The binding site on this DUF1801 domain-containing protein from Flavobacteriales posed a mixed chemical problem. Aliphatic and aromatic side chains lay among acids, lysines and histidines, so a binder had to cover nonpolar surface without leaving buried polar groups unpaired.

Target sequence: MNFELEKQWRALQKKLGEKIGETPEINSILFVIGLQELNIEFNKLTKDQKVEVMHIGLCVIFTPQGYYKPIGRDQDGWIHFDTVKKFPKLDADEQEEIIKEAIVEYYEA

Starting nanobody sequence: QVQLVESGGALVQPGGSLRLSCAASGFTVSDYIMRWYRQAPGKEREWVATILGFISLTAYEDSVKGRFTISRDDARNTVYLQMNSLKPEDTAVYYCAKGKLRFSGPGGIESWGQGTQVTVSS

All structures and binding changes described here were predicted by a computational model, and none was observed experimentally. Each design was made from the parent sequence, meaning the best one up to that point. Numbering is sequential along each chain, and residues belong to the binder unless assigned to the target.

With I33N in CDR1, predicted binding held steady versus the parent sequence, and the change was not kept. Isoleucine had rested against target H55, whereas asparagine found no lasting partner, suggesting that this contact contributed little.

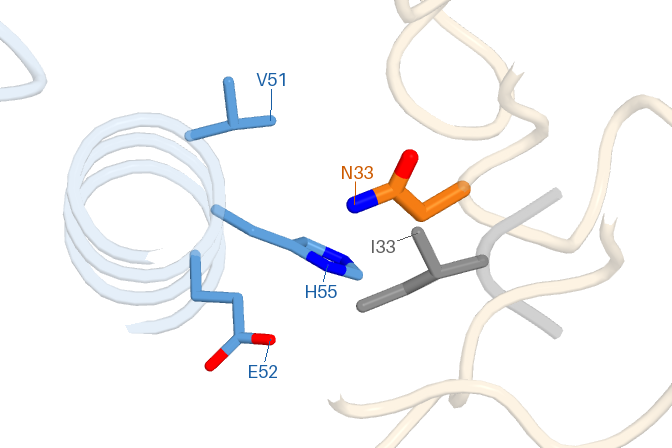
I33N beside target V51, E52 and H55, with the old side chain gray, the new one orange and target residues blue. The close-ups each come from a single predicted structure, whose polar contacts are dashed; only those that persist from model to model count as bonds in the text.

The binder was next altered by G53D in CDR2, which tightened its modelled grip. Glycine had made no stable contact, but aspartate hydrogen-bonded to target Y68, plausibly supplying an acceptor for its hydroxyl. The I55 backbone also gained a bond to target Q95, while I55 lost packing against target I99. G53D was carried forward.

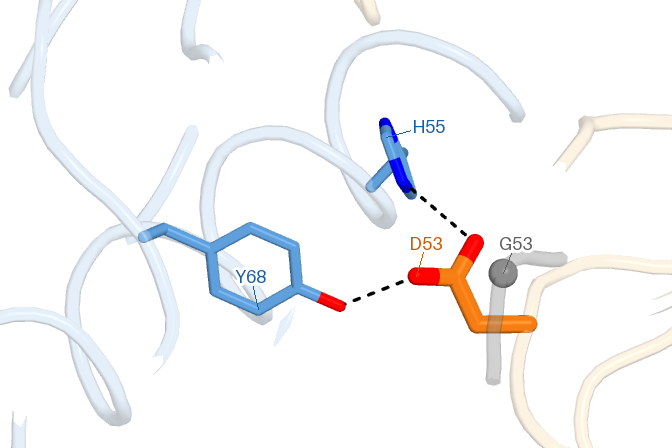
G53D with target H55 and Y68.

The joint effect of R102N and F103Y in CDR3 on predicted engagement was negligible, and neither was retained. Arginine had only grazed the target, while asparagine met target D82 and hydrogen-bonded to target T83. Either ring at 103 lay against target H80. Losses elsewhere, including the bond from D53 to target Y68, may have offset the gains.

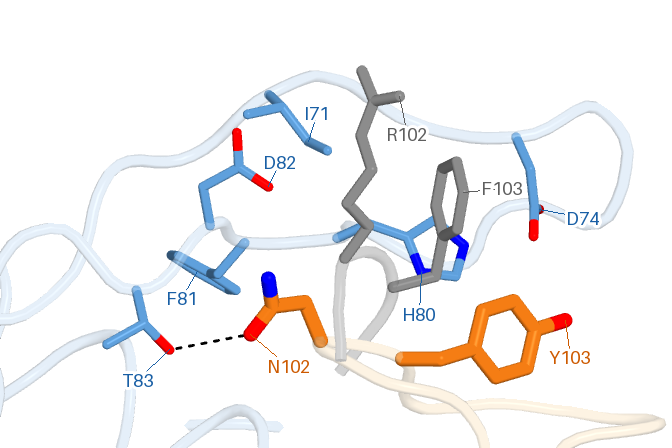
R102N and F103Y near target H80, D82 and T83.

With F54N and L101K, predicted binding improved, and both entered the parent sequence. F54 had occupied a largely nonpolar patch including target L58, F87, Q95 and I98. Asparagine still touched target F87 and hydrogen-bonded to its backbone and to target Y68, which D53 released. Meanwhile I55 took over packing against target L58, Q95 and I98. K101 had no stable contact, although this design alone could not apportion the credit.

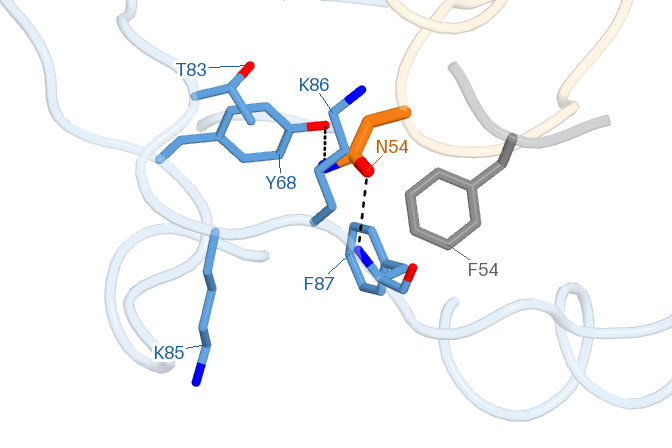
F54N near target Y68 and F87, with the old binder overlaid on the new pose.

Introducing S56H and P106I greatly loosened the modelled grip, and both were discarded. Histidine preserved the backbone bond to target Q95, while isoleucine kept proline's contact with target W78 but not target Q49. N54 also lost its bond to target Y68. Either added bulk at 56 or lost rigidity at 106 could have been responsible.

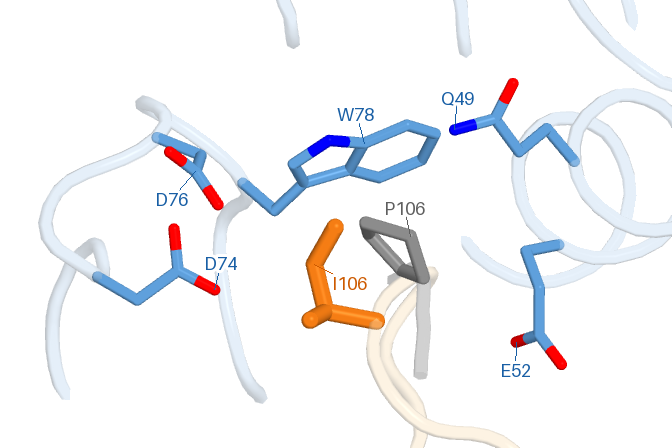
P106I with target Q49 and W78.

L57T with S104T reduced predicted engagement and was not kept. T57 gave up leucine's packing against target M54 and only skimmed the surface. T104 preserved serine's hydrogen bonds to target I79 and H80 and added contact with target H55. The lost leucine contact was the likelier cause, though it was not tested separately.

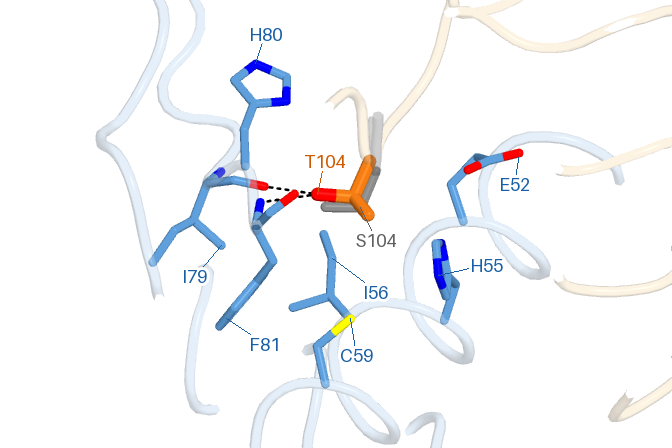
S104T among target H55, I56, I79 and H80.

With S104R, computed binding held steady and the parent sequence stood. Serine had touched target I56 and hydrogen-bonded to target I79 and H80, whereas arginine simply leaned on the latter. A new bond from the F103 backbone to target H80 may have compensated.

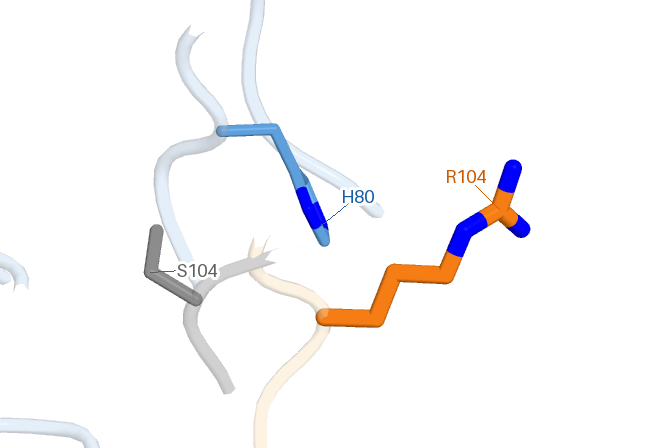
S104R beside target H80, with the old binder overlaid on the new pose.

The change N54H loosened the predicted grip and was dropped. Histidine lay against target T83 and K86, giving up both hydrogen bonds to target Y68 and F87. Polarity alone was apparently insufficient without the amide's geometry.

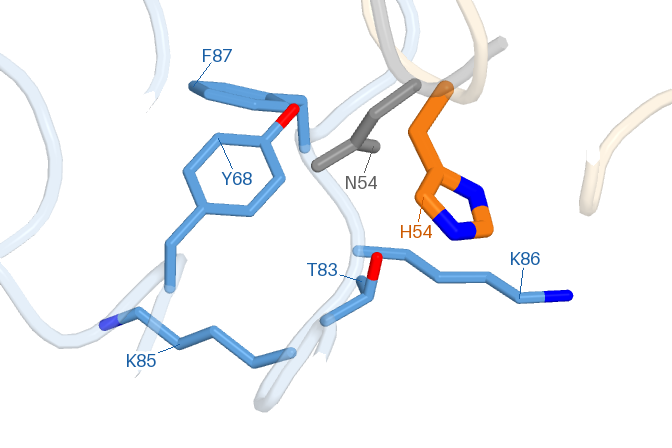
N54H near target Y68, T83, K86 and F87.

I33P improved modelled engagement and was carried forward. Proline made less contact with target H55 than isoleucine had, so local packing did not explain the gain. Its ring may instead have restrained CDR1 favorably. Among several shifts elsewhere, Y37 gained packing against target D48 and the F103 backbone bonded to target H80.

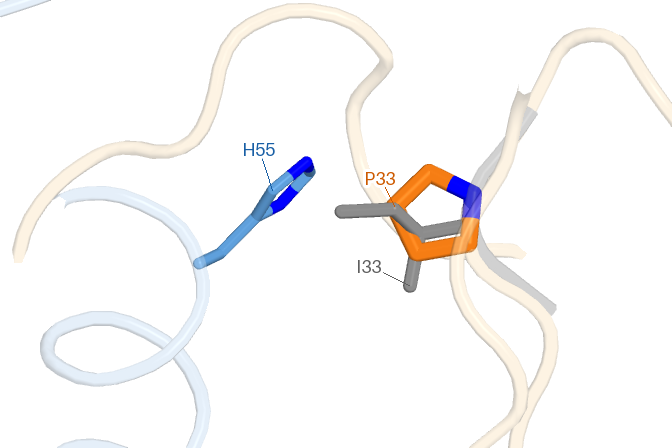
I33P beside target H55.

With K100R, predicted binding matched that of the parent sequence, which was retained. Neither basic side chain held a contact with the target, consistent with a position outside the interface.

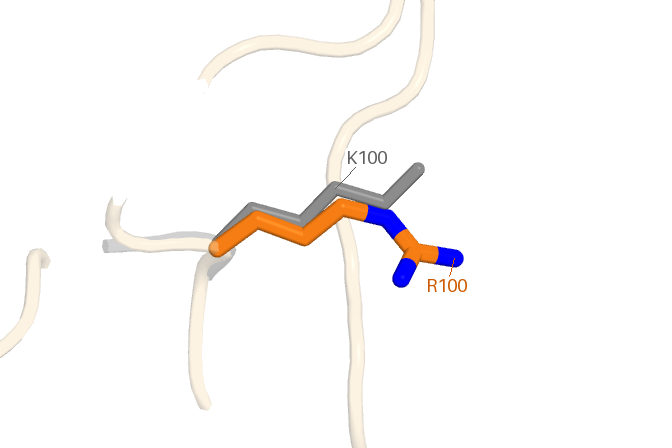
K100R, with no target residue near enough to draw.

The binder was then altered by R102E and F103Y, and its computed grip loosened. Glutamate replaced a salt bridge to target D82 with a nearby like charge. Tyrosine lost phenylalanine's packing against target E52, I56 and W78 and the backbone bond to target H80. Repulsion and poorer packing could both have contributed, and neither change was kept.

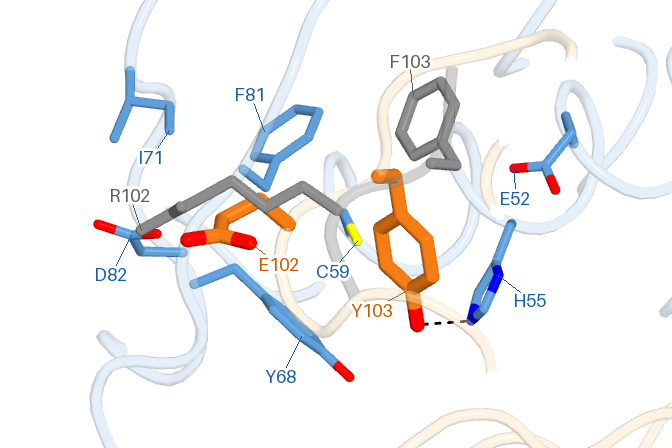
R102E and F103Y near target E52, H55 and D82.

K100R with F103I left predicted engagement comparable and was not adopted. R100 again had no partner. Isoleucine kept the backbone bond to target H80 and packed against target H55, I56 and C59, apparently an even exchange for the ring's contacts.

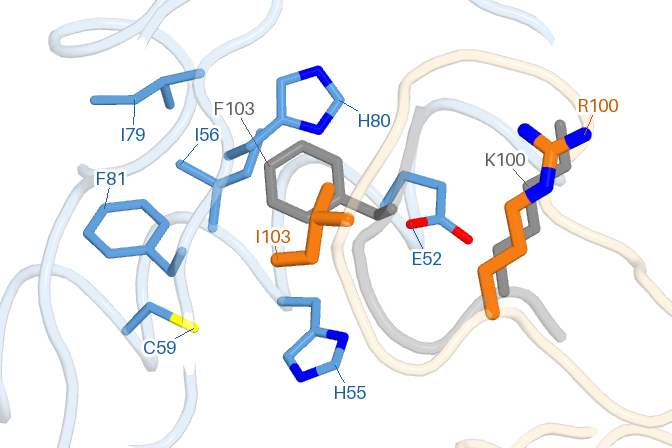
F103I and K100R, with target H55, I56, C59 and H80.

With the reversion N54F, predicted binding deteriorated sharply, so asparagine stayed. Phenylalanine touched target Y68 and F87 but could not hydrogen-bond to them, and F103 lost its backbone bond to target H80. This single change supported N54 as the useful part of the earlier pairing with L101K.

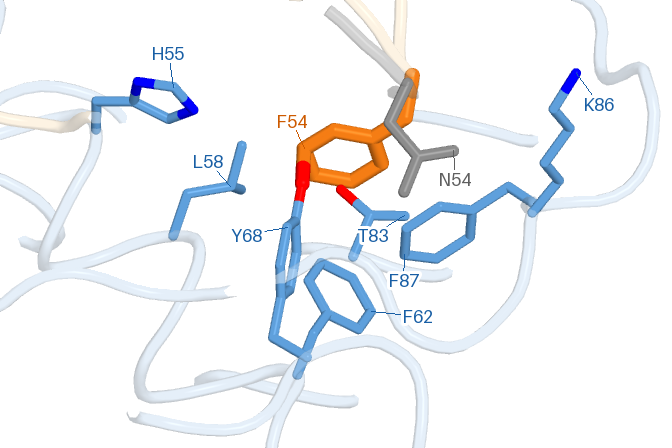
N54F among target F62, Y68 and F87.

Introducing L52Y loosened the modelled grip, and leucine was retained. Tyrosine maintained contact with target H55, added packing against target V51 and hydrogen-bonded to that residue's backbone. These contacts did not explain the decline, although burying a larger, more polar group may have carried a cost.

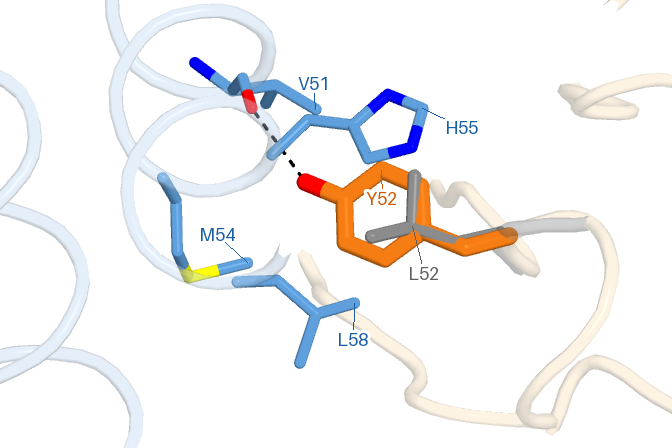
L52Y with target V51, M54, H55 and L58.

S56W with F103Y greatly reduced predicted engagement and was discarded. Tryptophan added packing against target K89 and Q95, but tyrosine made only glancing contacts where phenylalanine had been seated. Y37 also lost its hydrogen bond to target D48, and T50 its contact with target V51. The disruption could not be assigned to either change alone.

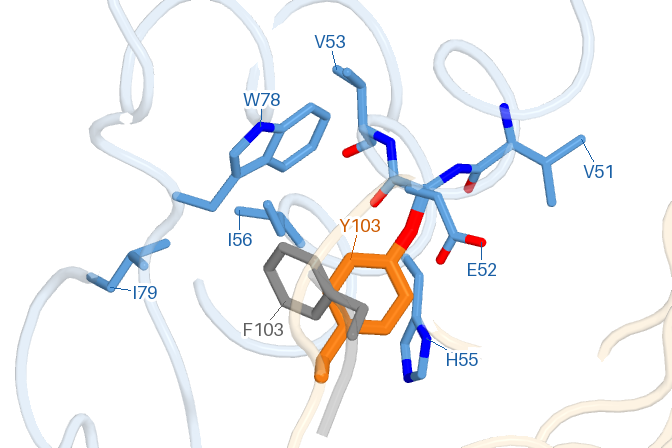
F103Y near target E52, H55, I56 and W78.

With N54W and F103Y, computed binding deteriorated severely, leaving the parent sequence in place. Tryptophan kept a hydrogen bond to target Y68 and reached target Q95 and I98, but lost the bond to the target F87 backbone. Y103 again scarcely engaged. The extra nonpolar contact seemingly could not repay these combined losses.

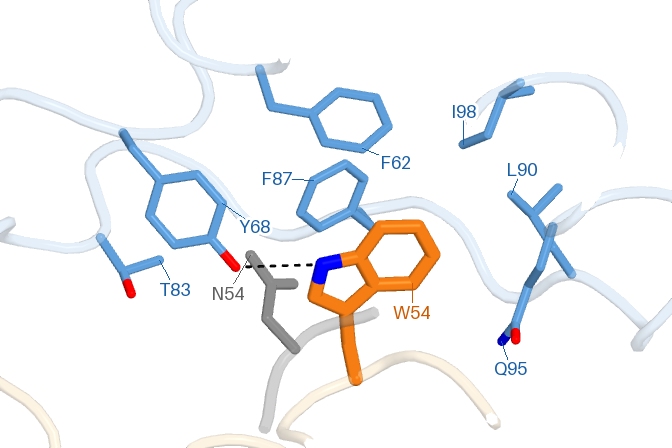
N54W among target Y68, F87, Q95 and I98.

Altering the binder by F103I alone kept its predicted grip as it was, and the change was not adopted. Contacts with target E52 and W78 gave way to target H55 and C59, while those with target I56 and H80 persisted. Aromaticity therefore appeared dispensable here.

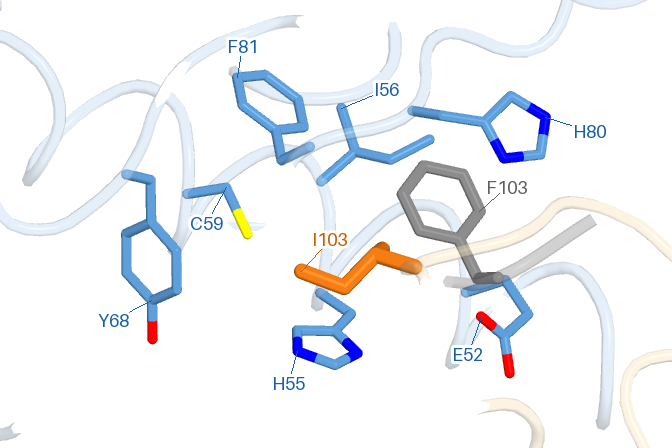
F103I with target H55, I56, C59 and H80.

R102H had little effect on modelled engagement, and arginine stayed. Histidine replaced the salt bridge to target D82 with hydrogen bonds to that acid and the target F81 backbone, suggesting that a polar donor could stand in for a full charge.

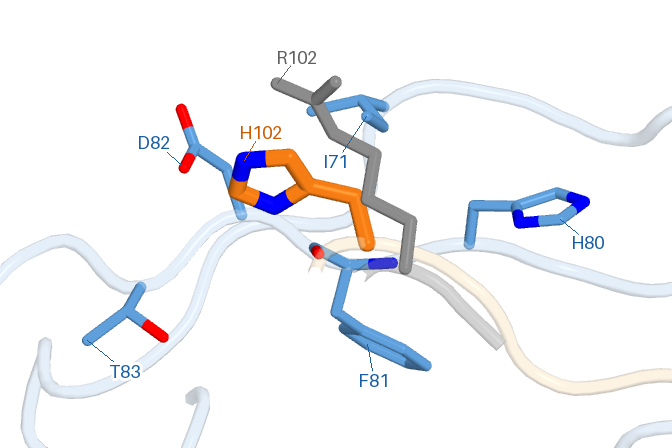
R102H near target I71, F81 and D82.

With G99P and F103I, predicted binding improved over the parent sequence, and both were kept. Neither glycine nor proline at 99 had a stable target contact. I103 now packed against target E52, H55, I56, W78 and H80, while P33 and D53 gained contacts with target H55. Because F103I alone had been neutral, proline probably helped by shaping CDR3, possibly in cooperation with isoleucine.

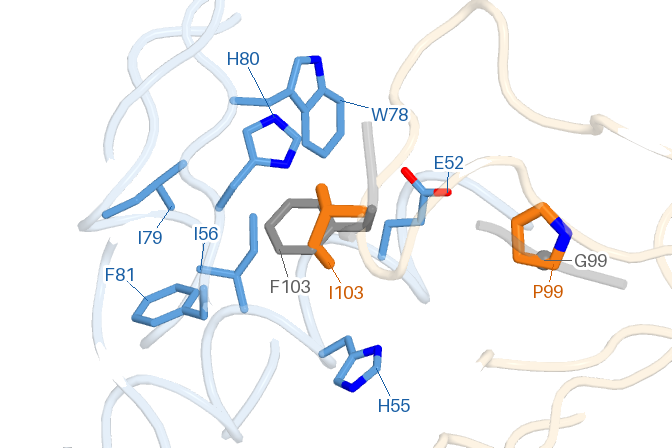
G99P and F103I, with target E52, H55, I56, W78 and H80.

This design was the best overall, carrying I33P, G53D, F54N, G99P, L101K and F103I. It was predicted to bind far better than the starting nanobody, through a confidently modelled interface.

Final sequence: QVQLVESGGALVQPGGSLRLSCAASGFTVSDYPMRWYRQAPGKEREWVATILDNISLTAYEDSVKGRFTISRDDARNTVYLQMNSLKPEDTAVYYCAKPKKRISGPGGIESWGQGTQVTVSS

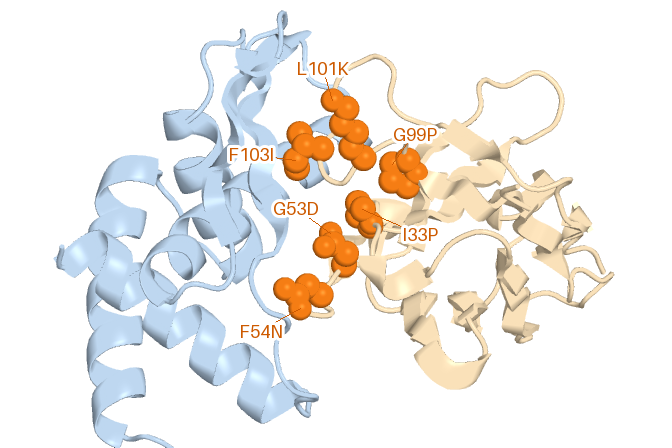
The final complex, with the target pale blue, the binder pale orange and side chains that differ from the start as orange spheres.

Overall, the predictions favored a small amide at 54, bonded to target Y68 and the target F87 backbone, beside an aspartate at 53. Aliphatic L52, I55 and L57 covered the helical surface around target M54, L58 and I98. In CDR3, they favored a nonpolar residue at 103 against target I56 and a hydrogen-bond donor at 102 near target D82 and T83. Prolines at 33 and, alongside I103, at 99 were preferred, probably for loop shape. Unvaried D31, R35 and E61 paired with target charges, and Y37 and W47 met target D48.

The predictions disfavored aromatic rings at 54 and tyrosine at 52. Less certainly, because these changes came in pairs, they argued against an acid at 102, tyrosine at 103, bulk at 56, and replacing L57 or P106.